A glutamate sits at the end of a strand in the zinc chelation protein SecC from Alphaproteobacteria, placing a negative charge between a patch of hydrophobic side chains and the protein's C-terminal tail. SecC is the target here, and the binder is a helical miniprotein of 79 residues.

The target sequence is: MTQCPCRSGETFDACCGRFLSRAELPETAEQLMRSRYAAFVRRDIAYLKETLWPKFQKTLDTAGLAAWAEQKQWVGLEILKTGAGGPADKLGMVLFVARSLEGGEIREHREYSLFRKKNKRWYYVGAEKDVMLPG

The starting binder is: MLEAVERILKMLEEGKFKSPKSAYKAVMLLLALYERSGDKEINKGIEDVMKPADEDDPKGFIKAAIKVHKILKKYEKSQ

Predicted starting complex, target first:
């Protein structure tokens, strides 16, 4: 039984594996976020595209995304904060740190991600790094 | 927060964002912080922004965002 890469403490099959197999849909923004991290680790580009906000899927650079995922050895995920994103919400935010091993050093990817729900499905919309925010 | 919303709206009206996607993400990210307030008027304002965003209506998006900004100003003042 393989531990889930999202660091939930569950096995992969009991955690993000449910979503990557498409057997279930994430019910919260956090569940979607964790499943996308697991998809990055497993290089499941199709899942990453399918869970991107529909209007942004057409222009997604799948080759660039695959190259980025390929060059990273992800070693950890930590959820720092969530904003909304519950089962009854239409918007959600997740602040997280993903850690990778690069050239023998730990690198941190800190991201404040936005999620939207449409037709009962959660989608990734974008991250703080793509926009200017105060403070 | 109100200052951030106002600055983003000004940049959007002036066309200073790198892309329409960046402007959309910035506004929606800020509004998500207020959705958990539970305030019905705020949540209605957020819903009203989502519609023109989904319809690719940038003028409607800006108008709705300005309206919700006024609602947020009233909310913050009452806290």
């Amino acid at each position: 039984m393989t531990q889930c890469p999202c660091r939930s403490g569950e096995t992969f099959d009991a955690c993000c594996g449910r979503f990557l197999s498409r057997a279930e849909l994430p019910e919260t923004a956090e569940q979607l976020m964790r499943s996308r991290y697991a998809a990055f680790v497993r290089r499941d580009i199709a899942y990453l595209k399918e869970t991107l906000w529909p209007k942004f899927q057409k222009t997604l650079d799948t080759a660039g995304l695959a190259a980025w995922a390929e060059q990273k050895q992800w070693v950890g995920l930590e959820i720092l904060k969530t904003g909304a994103g519950g089962p009854a919400d239409k918007l959600g935010m997740v602040l997280f740190v993903a850690r990778s091993l690069e050239g023998g050093e730990i690198r941190e990817h800190r991201e404040y991600s936005l999620f939207r729900k449409k037709n009962k499905r959660w989608y990734y919309v974008g991250a703080e790094k793509d926009v200017m925010l105060p403070g | 927060m109100l200052e951030a919303v106002e600055r983003i709206l000004k940049m959007l009206e002036e066309g200073k964002f790198k892309s329409p996607k960046s402007a959309y993400k910035a506004v929606m990210l800020l509004l998500a912080l207020y959705e958990r307030s539970g305030d019905k008027e705020i949540n209605k304002g957020i819903e009203d922004v989502m519609k023109p965003a989904d319809e690719d209506d940038p003028k409607g998006f800006i108008k709705a965002a300005i309206k919700v900004h006024k609602i947020l100003k009233k909310y913050e003042k009452s806290q």

All structures and binding effects are computed from modelled complexes, not measured. Each mutant is made from, and compared with, the best design so far, called the reference. The first reference is the starting binder, which has no reliable placement on the target.

The first mutant combines Lys10Arg in helix 1 of the binder with Leu33Asn in helix 2. Neither original residue has a defined partner. Predicted binding is weaker. The mutant cannot be placed reliably either, so no contact explains the difference.

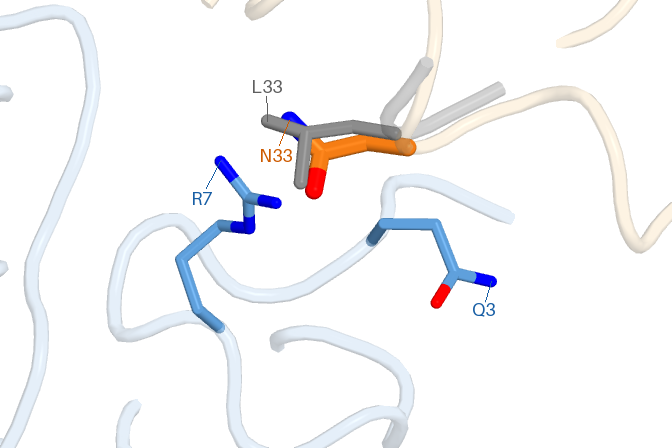
Leu33Asn near target Gln3 and Arg7, with the old binder laid onto the new pose; the old side chain is gray, the new one orange and the target's residues blue. The close-ups each come from a single predicted structure, whose polar contacts are dashed; some don't hold up in repeat predictions, and the text doesn't count them.

Ala26His replaces a small helix 2 residue that also has no assignable contacts. Predicted affinity rises, and the mutant becomes the reference. The binder now takes a defined position, with His26 hydrogen bonding to target Glu128, the strand-end glutamate, and lying against it and Val131. The imidazole probably supplies an anchor that a methyl group cannot.

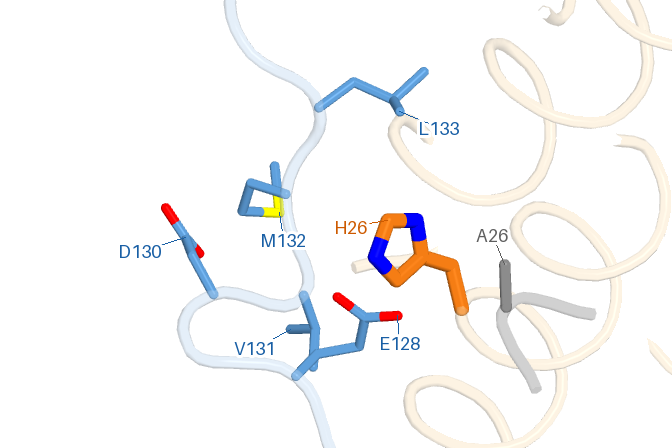
Ala26His with target Glu128 and the segment from Asp130 to Leu133.

Met28Ile and Ala32Trp alter the same helix. Met28 rests on target Leu91 and Leu114, while Ala32 sits against target Leu91 and Gly92 and makes a main-chain hydrogen bond with Ala84. The modelled interface deteriorates sharply, and the binder's position becomes uncertain again. An indole may be too bulky for so close an approach, although the β-branched isoleucine could also contribute.

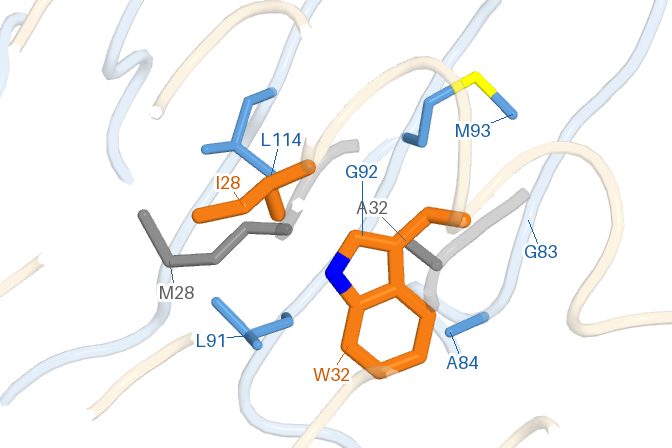
Ala32Trp and Met28Ile with target Ala84, Leu91, Gly92 and Leu114.

The next mutant carries Lys21Met, Lys25Leu and His26Lys, all in helix 2. Lys21 has no lasting partner, Lys25 forms a salt bridge with target Glu128 and a hydrogen bond to the Ala127 backbone, and His26 touches target Glu128 and Val131. Predicted binding is much stronger, and all three mutations enter the reference.

Met21 now meets target Phe56, and Leu25 covers target Leu114, Gly126 and Glu128. Lys26 takes over the salt bridge, touches target Pro134 and hydrogen bonds to the tail's backbone at Asp130 and Leu133. Binder Ser22 also gains a hydrogen bond to Glu128. The arrangement plausibly buries more nonpolar surface while keeping the glutamate paired, but no single mutation can be credited.

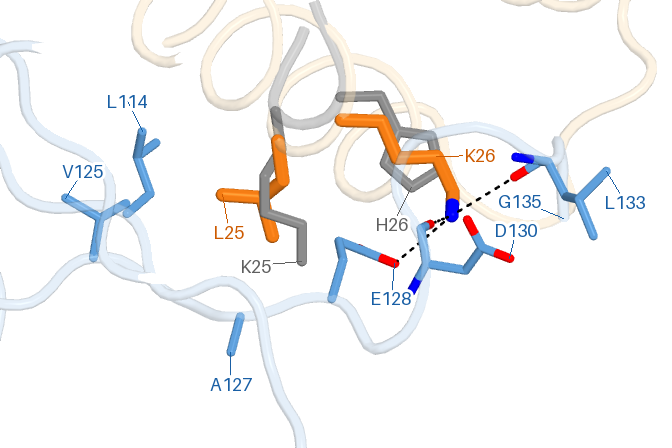
His26Lys and Lys25Leu with target Leu114, Ala127, Glu128, Asp130 and Leu133.

Phe17Ala, Leu29Phe and Glu47Arg change a loop, helix 2 and helix 3, respectively. Phe17 touches target Pro134 and Gly135, Leu29 lies among target Met93, Tyr112, Ser113, Leu114, Glu128 and Val131, and Glu47 pairs with target Lys90. This mutant is a poorer predicted binder. Ala17 and Arg47 find no stable partners, Phe29 loses Val131, and the binder shifts. Lost packing, the broken salt bridge or the larger ring could each be responsible.

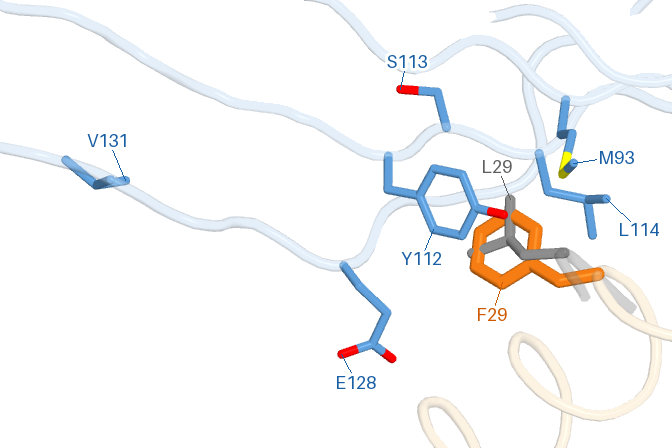
Leu29Phe among target Met93, Tyr112, Ser113, Leu114, Glu128 and Val131.

Glu6Lys and Glu35Pro replace a helix 1 residue with no steady partner and a helix 2 residue that only grazes target Ala84. Predicted affinity falls steeply. Neither new side chain engages the target, although binder Tyr24 gains contacts with target Leu114 and Arg116. The contacts do not explain the loss; the charge reversal or the proline may disturb the binder itself.

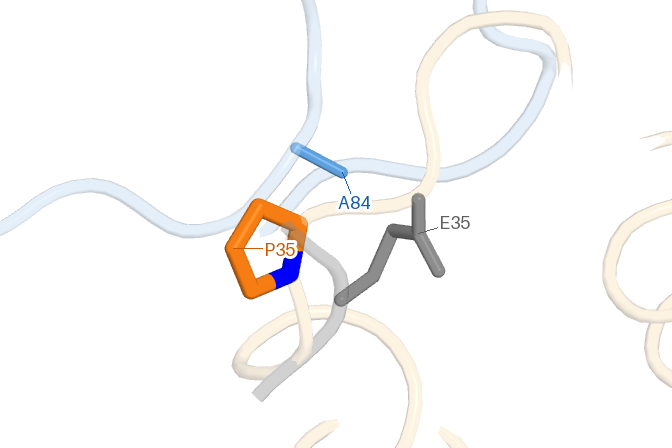
Glu35Pro beside target Ala84.

Lys26His is next paired with Arg36Asn. Lys26 links target Glu128 to the tail, and Arg36, in the loop after helix 2, lies near the like charge of target Lys81. The pair is predicted to impair binding. His26 touches Glu128 and Val131 and keeps the hydrogen bond to Asp130, but lacks the salt bridge, while Asn36 merely brushes target Ala84 and Asp89. Losing the lysine's bonds may matter, but the two effects cannot be separated.

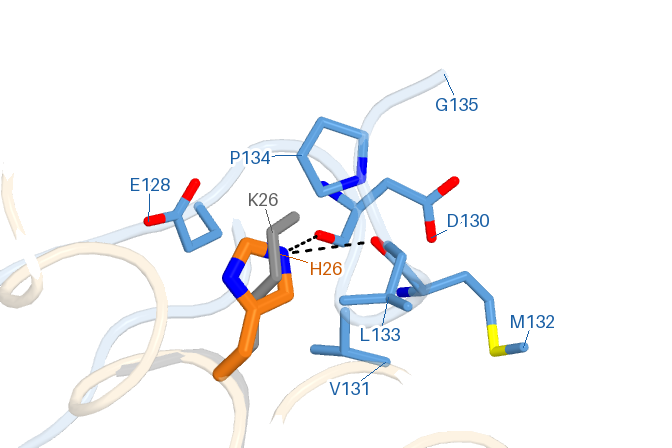
Lys26His with target Glu128 and the tail from Asp130 to Gly135.

Leu33Gln replaces a helix 2 leucine that leans on target Lys81 and Met93. Predicted binding weakens. The glutamine trades those contacts for a hydrogen bond to target Tyr112, and binder Ala32 loses its main-chain bond, although binder Glu35 gains contacts with target Asp89, Lys90 and Leu91. The new, largely polar interactions apparently do not repay the losses.

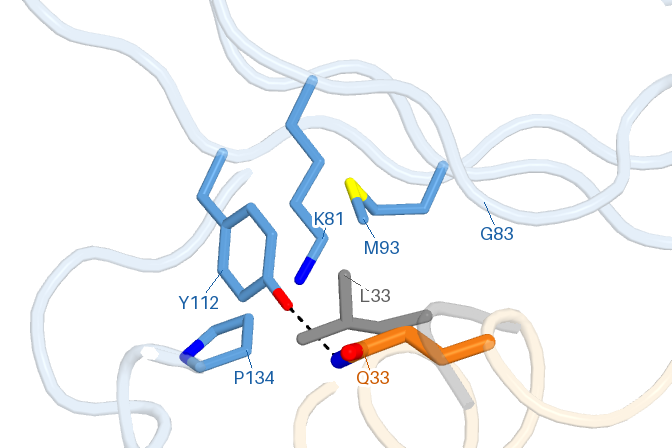
Leu33Gln with target Lys81, Met93 and Tyr112.

Lys26Pro changes only the lysine that bonds to target Glu128, Asp130 and Leu133. The result is a far poorer predicted binder. Proline scarcely reaches Glu128, and binder Ser22 also loses its hydrogen bond there. The likely cost is twofold, since proline offers the carboxylate no donor and tends to distort a helix.

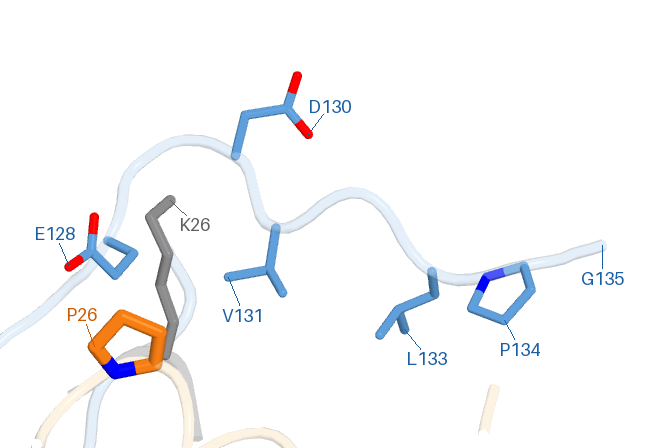
Lys26Pro with target Glu128, Asp130, Leu133 and Pro134.

Leu33Gln and Glu35Pro are now combined, replacing the leucine on target Lys81 and Met93 and the glutamate that skims target Ala84. Predicted affinity is essentially unchanged, and the reference stays. Gln33 hydrogen bonds to Lys81 and keeps Met93, which may preserve the leucine's role, while Pro35 makes no lasting contact. Both mutations appear in earlier mutants with weaker predicted binding, so their effects seem to depend on context.

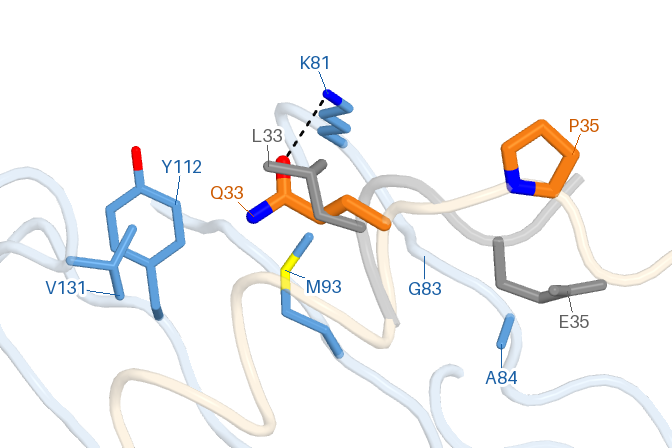
Leu33Gln and Glu35Pro with target Lys81, Ala84, Met93 and Tyr112.

Leu25Lys and Leu30Trp replace two helix 2 leucines, the first on target Leu114, Gly126 and Glu128, the second on Val131. The modelled interface deteriorates. Lys25 regains its bonds to target Ala127 and Glu128, and Trp30 lies against target Leu133 and Pro134. With binder Lys26 already pairing the glutamate, another lysine may add little for the cost of burying its charge, though the tryptophan could also be responsible.

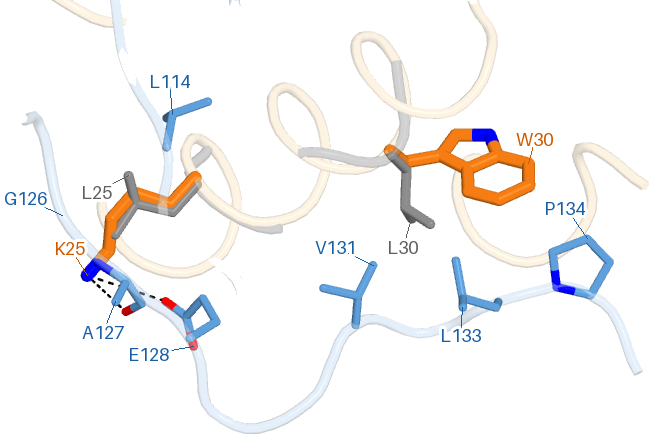
Leu25Lys and Leu30Trp with target Leu114, Glu128, Val131, Leu133 and Pro134.

Ala32Gln lengthens the side chain that fits against target Leu91, Gly92 and Met93, where the binder's main chain bonds to target Ala84. Predicted binding is much weaker, and no dependable binding geometry remains. This single mutation suggests that there is little room beyond a methyl group here.

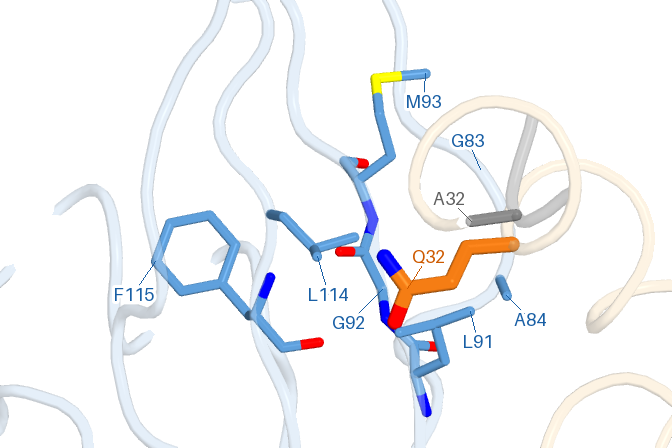
Ala32Gln, with the mutant laid onto the earlier design's pose, near target Ala84, Leu91, Gly92 and Met93.

Arg7Gly and Tyr34Gln affect helices 1 and 2. Arg7 hydrogen bonds to the backbone of target Met132, whereas Tyr34 has no regular partner. Predicted binding stays about level, and neither mutation is kept. Neither new residue holds a contact with the target, so the arginine's hydrogen bond appears to contribute little.

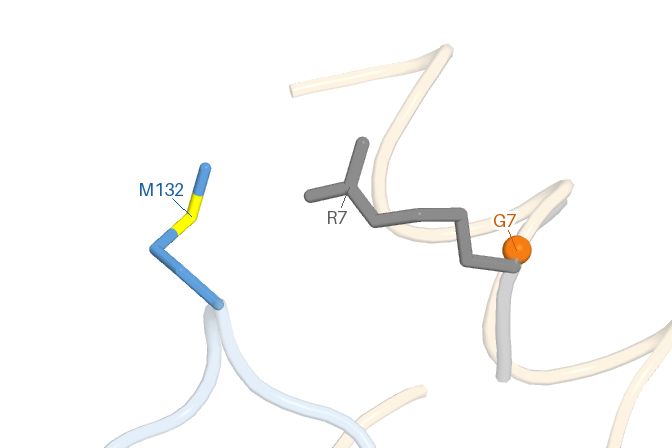
Arg7Gly beside target Met132.

Lys26His now accompanies Asn43Ser. Lys26 holds target Glu128 and the tail backbone, while Asn43 in helix 3 has no consistent target contact. The modelled interface improves, and this mutant becomes the reference. His26 lies against Glu128 and Val131, and Ser43 remains unengaged. Binder Met1, Arg7 and Tyr24 gain packing on target Pro134, Met132 and Leu114, respectively, while binder Ala4, Met11 and Leu29 lose some. Because the same histidine fares worse alongside Arg36Asn, the accompanying mutation probably matters, and the local contacts do not explain the gain.

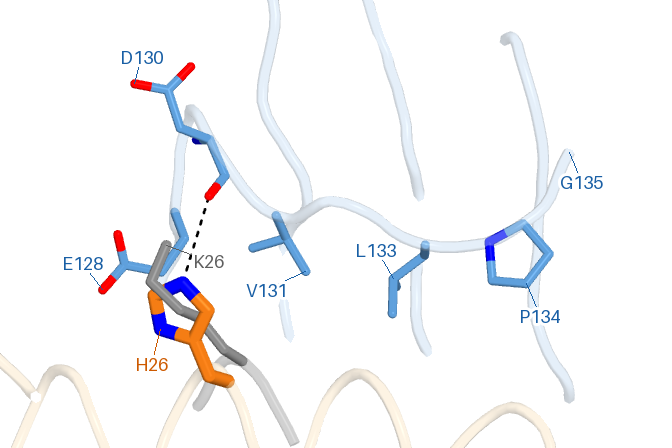
Lys26His with target Glu128, Asp130, Val131 and Leu133.

Ala32Arg puts a long, charged side chain in place of the alanine resting on target Leu91 and Gly92. Predicted affinity falls sharply, and the binder no longer has a credible placement. As with tryptophan and glutamine, crowding is the simplest explanation.

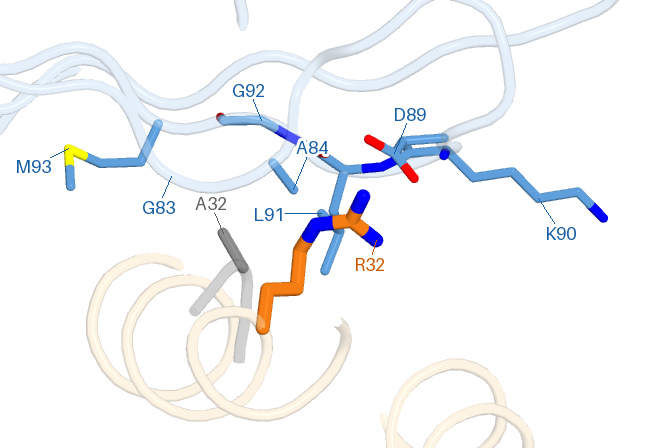
Ala32Arg, with the mutant laid onto the earlier design's pose, near target Ala84, Asp89, Leu91 and Gly92.

Ser22Ile, Tyr24Arg and Leu25Ile cluster early in helix 2. Ser22 hydrogen bonds to target Glu128, Tyr24 touches target Leu114 and Val125 and bonds to Arg116, and Leu25 spans target Leu114 and Gly126 through Glu128. Together they are predicted to impair binding severely, leaving the binder's position unresolved. Removing a hydrogen-bond donor, bringing a positive charge toward Arg116 and adding β-branched residues to a helix are all plausible causes.

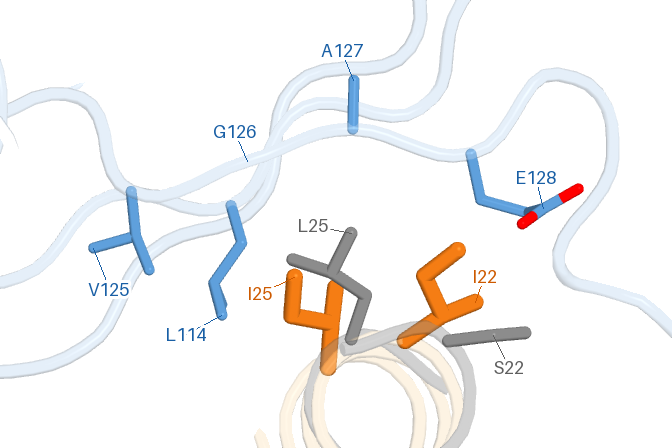
Leu25Ile and Ser22Ile with target Leu114 and the strand from Val125 to Glu128.

The best design overall carries Lys21Met, Lys25Leu, Ala26His and Asn43Ser. It is a far better predicted binder than the start, and its interface is modelled with confidence.

Its sequence is: MLEAVERILKMLEEGKFKSPMSAYLHVMLLLALYERSGDKEISKGIEDVMKPADEDDPKGFIKAAIKVHKILKKYEKSQ

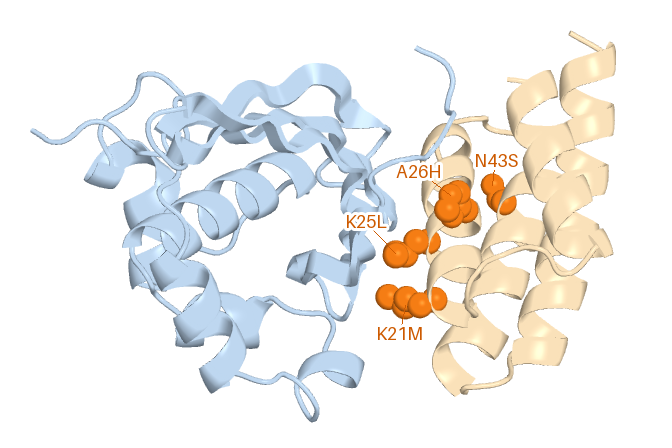
The whole final complex, with the target pale blue, the binder pale orange and the side chains that differ from the start as orange spheres.

The predictions favor a binder that lays helix 2 across the target's strands with a largely nonpolar face. Binder Met21 meets target Phe56, while binder Tyr24, Leu25, Met28 and Leu29 surround target Leu114, and binder Leu30 and Leu33 touch Leu133 in the target's tail. Target Glu128 is best accompanied by polar neighbors, with serine at binder position 22 and histidine or lysine at 26. At the edges, binder Arg36, Asp54 and Asp56 form modelled salt bridges with target Asp89, Arg116 and Lys55, respectively, though none is tested alone.

The clearest preference is for alanine at binder position 32, against target Leu91 and Gly92. The predictions argue against larger side chains there, against proline at 26 and, less firmly, against polar replacements for Leu33.